The binder covers a largely helical surface of a reverse transcriptase zinc-binding domain-containing protein from Sorghum bicolor, where hydrophobic side chains lie among lysines, a histidine and a glutamate. The binder is a nanobody, and both chains are numbered sequentially as shown, without an antibody numbering scheme. All structures and binding outcomes here are computed predictions, not measurements.

Target sequence: MYHLFFICPFSQACWNFVGITWNLNLPHLGMIIDTRISFGNPVFMEVLITACRSIWCHRNNLIFDGKTCSLANWKAHFKHEFGLICIKSKPSRIDSLLLWLKSIS

Starting nanobody: QVQLQESGGGLVQAGGSLRVSCAASGRTSSITLMAWFRQAPGKEREFLAAMHKDGRAEYGDSVRGRFTISRDYAKNSVDLQLDGLRPEDTAVYYCAALSFDNDYDNPGPSIYWGQGTQVTVSS

Backbone model:
Amino acid sequence: MYHLFFICPFSQACWNFVGITWNLNLPHLGMIIDTRISFGNPVFMEVLITACRSIWCHRNNLIFDGKTCSLANWKAHFKHEFGLICIKSKPSRIDSLLLWLKSIS
Amino acid sequence: QVQLQESGGGLVQAGGSLRVSCAASGRTSSITLMAWFRQAPGKEREFLAAMHKDGRAEYGDSVRGRFTISRDYAKNSVDLQLDGLRPEDTAVYYCAALSFDNDYDNPGPSIYWGQGTQVTVSS
Repeated sequence: MYHLFFICPFSQACWNFVGITWNLNLPHLGMIIDTRISFGNPVFMEVLITACRSIWCHRNNLIFDGKTCSLANWKAHFKHEFGLICIKSKPSRIDSLLLWLKSIS
Repeated sequence: QVQLQESGGGLVQAGGSLRVSCAASGRTSSITLMAWFRQAPGKEREFLAAMHKDGRAEYGDSVRGRFTISRDYAKNSVDLQLDGLRPEDTAVYYCAALSFDNDYDNPGPSIYWGQGTQVTVSS
């Protein structure tokens, strides 16, 4: 689990794309707290959850379905899933979420 | 760049069924997801269902098992079948689309909304 989400070069590229760099010298809770502060945007939790789910789904597709691993495919999947978060969110959150999503495009 | 038009709303008796449709026009090739919502007077907009471009369906917790989303390829529409309707399902039903088009002046994802179709469930 830890290697899959934090250490693997593919996963690190995914995190870098969304603007997250983990301090791997900290305990796991400390890593999350540190990164939330460094990230600075109030949409951090939605980004974190969506990126984790997208890494997990990508790995499952590779392992169980024989599909090729691709950062471009991961980016497309992440943006799509985050877009669903935007649409499902309270009206007061949508602008912030969509603005952030546009910033990484 | 994307226009959405809902249809199929109306008056139905409790326990009845209704099918609402959302037709998309314009730059529809860039649509990656279409979704249905509803909003009753004085309440927040509620997510009902989403149809992903790859055919995967998602449902909101309150309507799981009663509503079914499907794509109608002949009409180029995304439909929501409303079964087991109750008076509390009375609302305006809205279609939304997530579009991902990088060739436009405002790059990145955009969300488009339809005007809504009224569903009224009488007791």

In the starting model, the nanobody's Thr32 and His52 hydrogen-bond to target His80, and its Arg56 forms a salt bridge with target Glu81. Binder Leu33 rests against target His80, Leu84 and Ile87, while framework residues Phe37 and Phe47 meet target Ile87 and Lys88. CDR3 spans the target's Lys79, Gly83, Cys86, Ile87, Leu98, Leu101 and Lys102. Each variant is built on and compared with the baseline, the best design up to that point.

The predicted grip of the A50L, L98Q variant on the target loosens sharply. In the baseline, CDR2 Ala50 grazes target Leu84, and the binder's Leu98, in CDR3, lies against target Gly83. The variant has no reliable placement, so its contacts cannot be read. A larger residue at 50 may crowd the interface, or a polar glutamine may suit the Gly83 surface poorly.

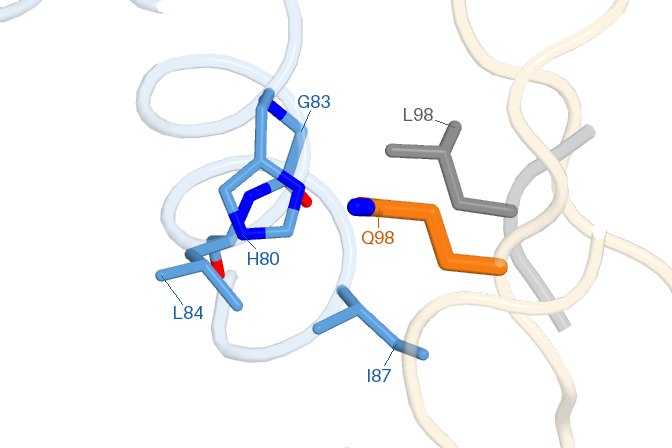
L98Q near target His80, Gly83, Leu84 and Ile87, with the old side chain in gray, the new one in orange and target residues in blue. Here and below, any dashes link polar atoms that lie close in one sampled model; a bond that most other predictions lack is treated as absent in the text.

Under L33I and F100W, the interface is predicted to become stronger. In CDR1, Ile33 keeps the leucine's contacts with target His80, Leu84 and Ile87. In CDR3, Trp100 lies against target Lys79 as the phenylalanine did, and also reaches target Leu101. The larger ring plausibly bridges the lysine's carbon chain and the leucine, although neither replacement is tested alone. Both enter the baseline.

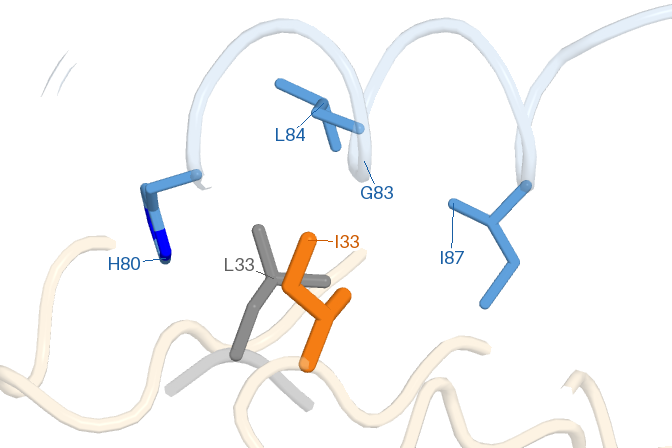
L33I beside target His80, Gly83, Leu84 and Ile87.

The modelled interaction made by the L98F, P107G variant gains strength over the baseline. Binder Phe98 retains the contact with target Gly83 and extends to Leu101, and binder Ile33 now meets Gly83 too. Glycine leaves an open patch on a helix, which a flat ring can cover well. CDR3 position 107 only brushes target Lys102 as either proline or glycine, but added loop flexibility could also contribute. Both replacements are carried forward.

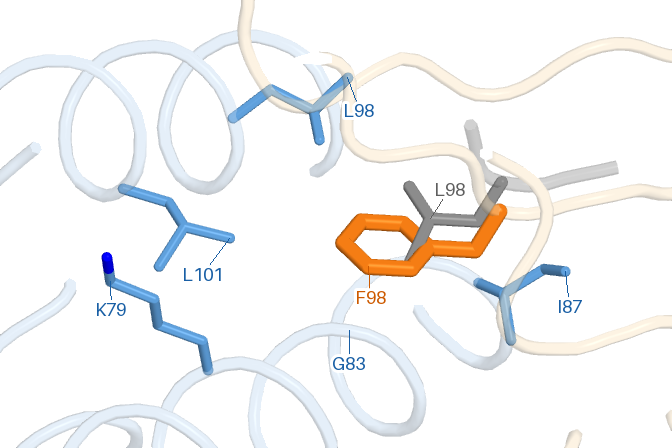
L98F among target Lys79, Gly83, Ile87, Leu98 and Leu101.

Following R56F, the complex shows impaired predicted binding. CDR2 Arg56 pairs with target Glu81, despite the like charge of target Arg53 nearby, whereas Phe56 finds no lasting partner. Binder His52 also loses contact with target Leu84. A new salt bridge from binder Glu58 to target Lys88 apparently does not compensate, and the arginine stays.

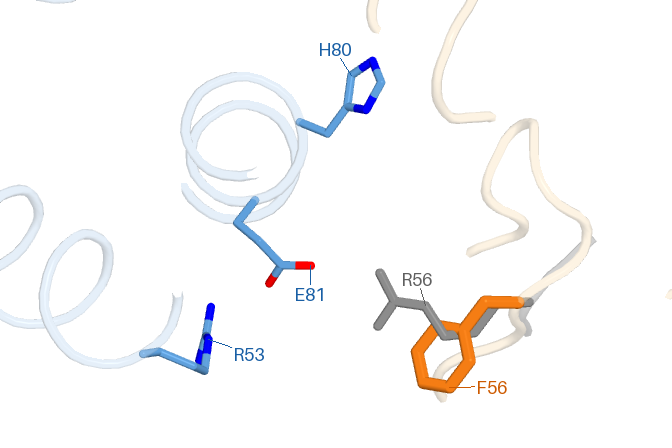
R56F with target Arg53, His80 and Glu81.

The grip of the P109I, I111V variant is predicted to loosen greatly. Both positions are in CDR3: Pro109 sits against target Leu98, Leu101 and Lys102, and Ile111 against target Cys86, Ile87, Ile94 and Leu98. The variant cannot be positioned with confidence. Since both new residues are hydrophobic, the likely issue is shape, through loss of the proline's backbone constraint, the shorter reach of valine, or both.

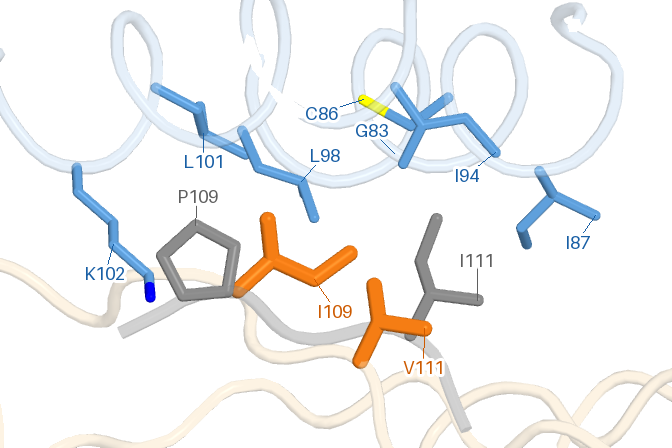
P109I and I111V facing target Gly83, Cys86, Ile87, Ile94, Leu98, Leu101 and Lys102.

Under E58W and P109W, the computed interface becomes much weaker. CDR2 Glu58 lightly touches target Leu84 in the baseline, while Pro109 fits against target Leu98, Leu101 and Lys102. No dependable binding arrangement emerges for the variant. A bulky tryptophan may be hard to accommodate where the compact proline sits, but this pair cannot separate the two effects.

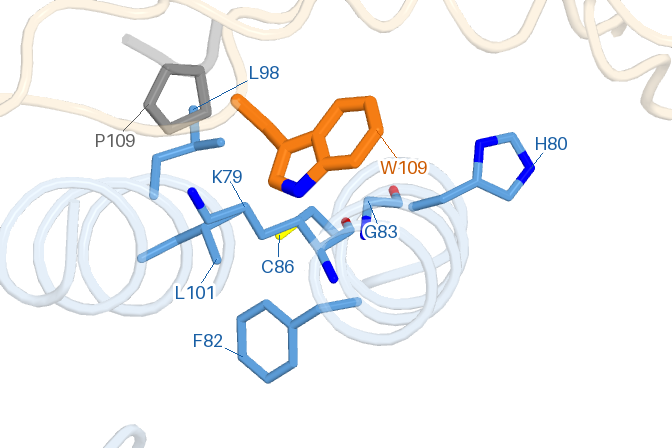
P109W laid onto the earlier design's pose, near target Lys79, His80, Phe82, Gly83, Cys86, Leu98 and Leu101.

The interaction made by the N106Y, S110F variant keeps roughly the predicted strength of the baseline. In CDR3, Tyr106 skims target Lys102 where asparagine had no stable contact, and Phe110 gives up the serine's faint touch on target Leu98. Binder Asp105 gains a backbone hydrogen bond to target Lys102, without evident benefit. Neither ring appears to bury much target surface, and neither is kept.

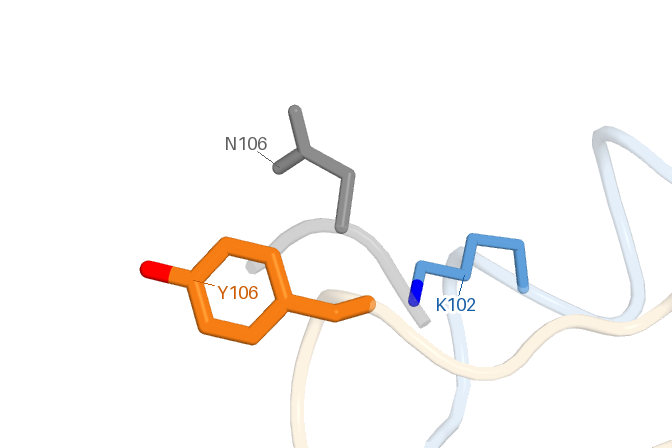
N106Y near target Lys102.

Following F98S and I111L, the complex shows severely impaired binding in the prediction. Serine removes the binder's ring from target Gly83 and Leu101, and leucine moves the branch point of the side chain facing target Cys86, Ile87, Ile94 and Leu98. The variant's placement is too uncertain to interpret. Either replacement could disturb the hydrophobic center of the interface.

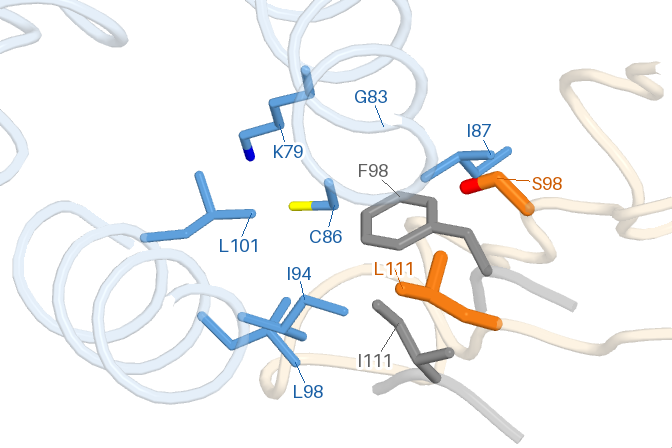
I111L and F98S with target Lys79, Gly83, Cys86, Ile87, Ile94, Leu98 and Leu101.

The modelled grip of the G108T variant tightens. CDR3 Gly108 has no persistent contact, but Thr108 both hydrogen-bonds to target Lys102 and rests against it. Threonine suits a lysine, offering a hydroxyl for polar bonding and a methyl for the carbon chain. Binder Phe98 also gains target Cys86, and Trp100 gains target Ser105, suggesting that the loop seats more closely. This variant becomes the baseline.

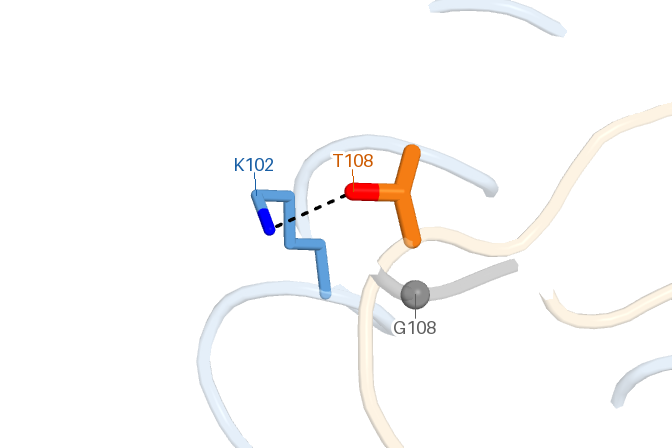
G108T beside target Lys102.

Under E58W alone, the interface is expected to become weaker. Binder Trp58 presses on target Leu84, which the glutamate only grazed, and binder Ile33 and Ala35 pick up target Ile87. However, binder His52 loses Leu84, so the indole may displace an existing contact. The decline is milder than with E58W and P109W together, hinting that P109W contributed there, though the baselines differ. Glu58 stays.

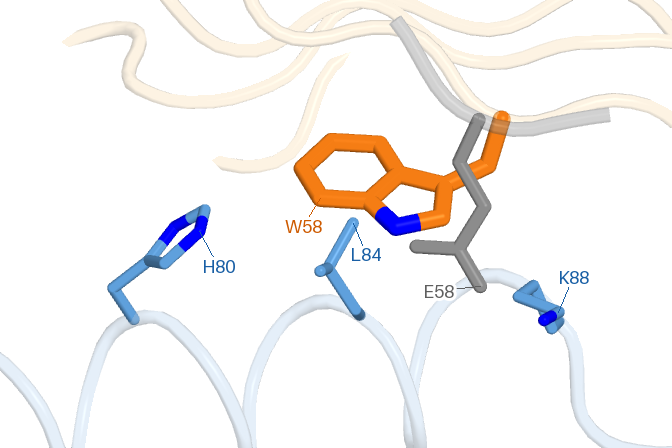
E58W near target His80, Leu84 and Lys88.

The predicted interaction of the S99A, S110K variant stays about as strong as the baseline's. Neither CDR3 position engages the target consistently, before or after replacement. Binder Phe98 loses its contact with target Cys86, at no evident cost. The baseline is unchanged.

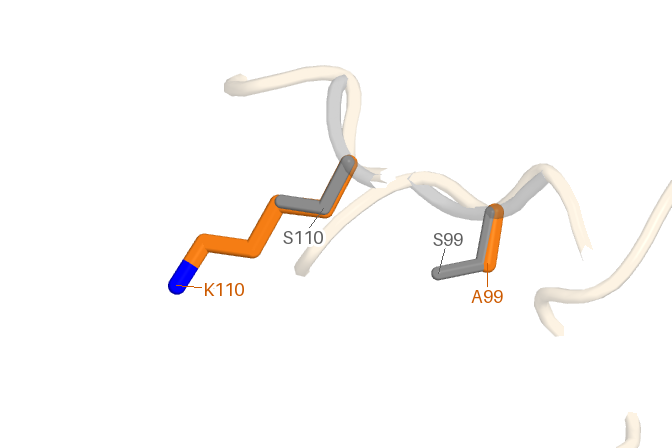
S110K and S99A, with no target residue close enough to be drawn.

Following S110K alone, the complex shows essentially unchanged predicted binding. Lys110, like the serine, remains clear of the target. Serine, phenylalanine and lysine all appear tolerated here, as expected for a side chain outside the interface. Ser110 is retained.

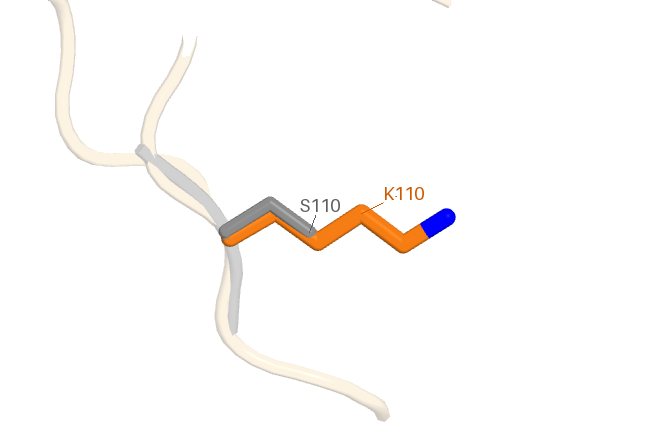
S110K, with no target residue near enough to be shown.

The computed grip of the I33V variant loosens. Binder Ile33 lies against target His80, Gly83 and Leu84; valine keeps Leu84 and meets Ile87, but loses His80 and Gly83. Target Ile87 also gains binder Phe98 and loses binder Ala96. Being one carbon shorter than isoleucine or leucine, valine probably cannot fill the same space along the helix. Ile33 stays.

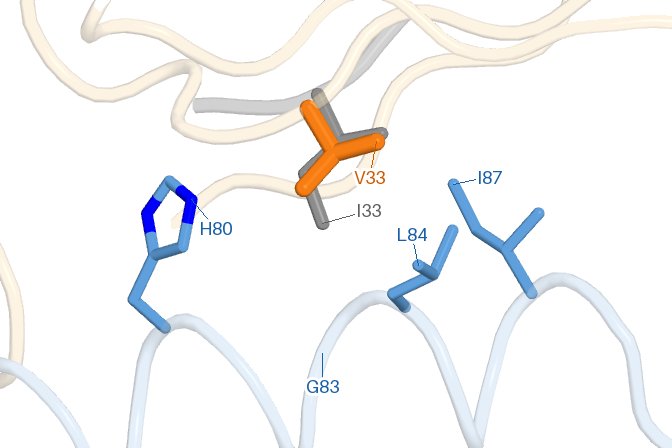
I33V against target His80, Gly83, Leu84 and Ile87.

Under I111L alone, the interface is predicted to become far weaker. Binder Ile111 nestles among target Cys86, Ile87, Ile94 and Leu98, but leucine retains only Ile87. The disturbance spreads: binder Ala96 loses target Ile87, Phe98 loses Cys86, and Trp100 loses Ser105. New contacts from binder Ile33 to target Ile87 and from Phe98 to target Leu98 do not offset this. Leucine matches isoleucine in size, so the site seems to select for branching geometry. The replacement is dropped.

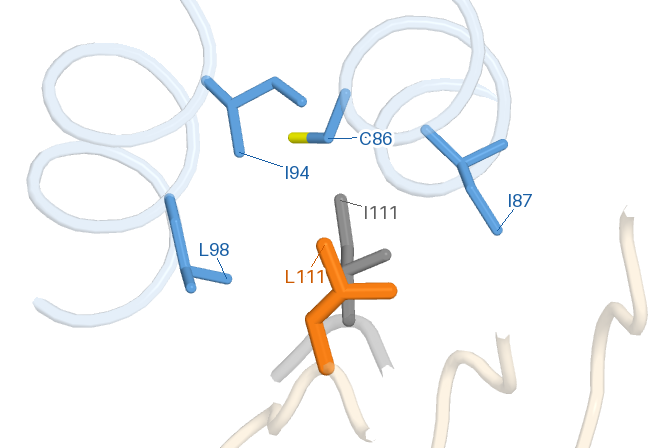
I111L among target Cys86, Ile87, Ile94 and Leu98.

The modelled interaction made by the T108I, P109A variant loses much strength against the baseline. Binder Ile108 lacks the hydroxyl of threonine, forms no hydrogen bond to target Lys102 and scarcely reaches it. Ala109 keeps target Leu101 but lets go of Leu98 and Lys102. Binder Ala96, Phe98 and Trp100 also shed contacts, while Ile33 and Ala35 gain target Ile87 and Glu58 gains Leu84. CDR3 appears to be partly unseated, though the share of each replacement is unknown. Neither is kept.

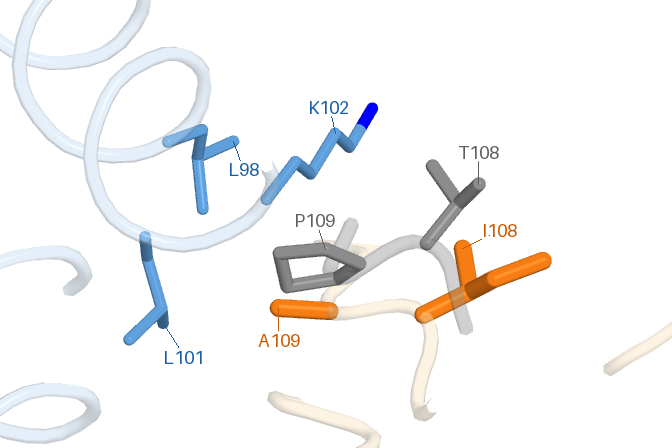
P109A and T108I with target Leu98, Leu101 and Lys102.

Following S29F and G107D, predicted binding is about the same. CDR1 position 29 stays away from the target as serine or phenylalanine. Binder Asp107, like the glycine, only skirts target Lys102 and Ser105, and forms no salt bridge with the lysine. Glycine thus seems dispensable at 107, which indirectly favors Phe98 as the source of the earlier gain. The baseline stands.

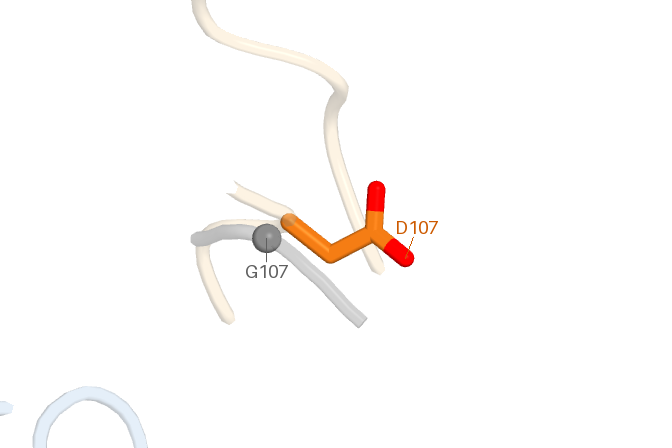
G107D, with no target residue within drawing range.

The predicted grip of the H52L variant neither tightens nor loosens appreciably. CDR2 Leu52 keeps the histidine's contacts with target His80 and Leu84, but cannot make its hydrogen bond to His80. Binder Ile33 trades target His80 for Ile87, and binder Glu58 settles against target Leu84. Filling this space may matter more than the hydrogen bond, or the shifted contacts may compensate. His52 is retained.

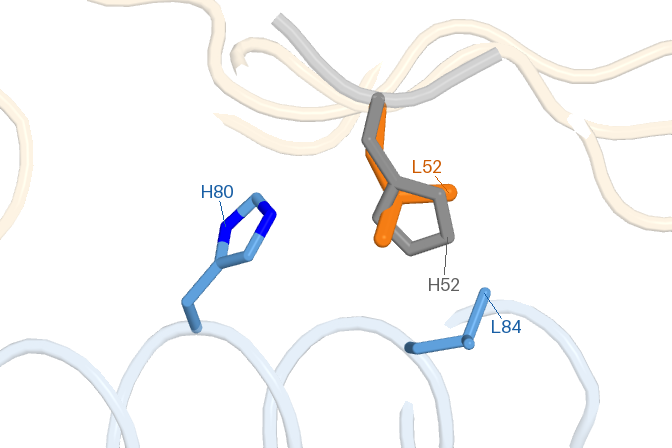
H52L beside target His80 and Leu84.

The best design overall carries L33I, L98F, F100W, P107G and G108T. It is predicted to bind far better than the starting nanobody, with moderate confidence in the modelled interface.

Final nanobody: QVQLQESGGGLVQAGGSLRVSCAASGRTSSITIMAWFRQAPGKEREFLAAMHKDGRAEYGDSVRGRFTISRDYAKNSVDLQLDGLRPEDTAVYYCAAFSWDNDYDNGTPSIYWGQGTQVTVSS

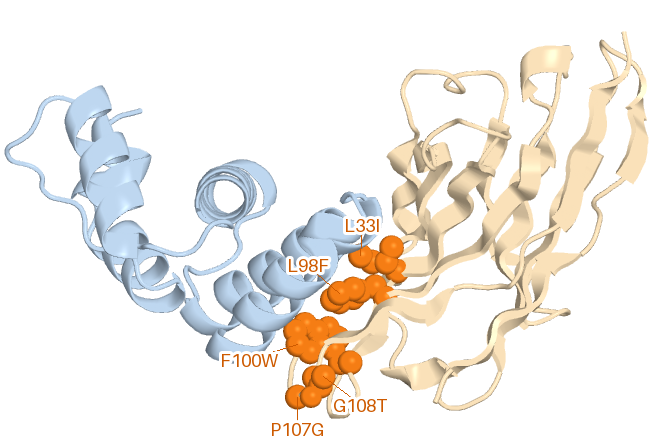
The whole final complex, with the target in pale blue, the binder in pale orange and the side chains that differ from the start as orange spheres.

The predictions favor a binder that fits closely over the target's hydrophobic helical surface, mainly through CDR3. They favor isoleucine at binder position 111, against target Cys86, Ile87, Ile94 and Leu98, and an aliphatic residue longer than valine at 33, against target His80, Gly83 and Leu84. Aromatic rings appear to suit 98, over target Gly83, Cys86 and Leu101, and 100, between target Lys79 and Leu101, although both arrive in paired replacements. Proline is the safest choice at 109, since every variant replacing it fares much worse, albeit always with a second change. Framework Phe37 and Phe47, never varied, cover target Ile87 and Lys88.

Around this core, the predictions favor threonine at binder position 108 for target Lys102 and arginine at 56 for target Glu81, while 52 accepts histidine or leucine. They disfavor leucine at 111, valine at 33, phenylalanine at 56 and tryptophan at 58, and caution against small or polar residues at 98. The replacements tried at binder positions 29, 99, 106 and 110 bring no evident gain. Hydrophobic bulk is expected to help only where its shape fits the target and leaves neighboring contacts intact.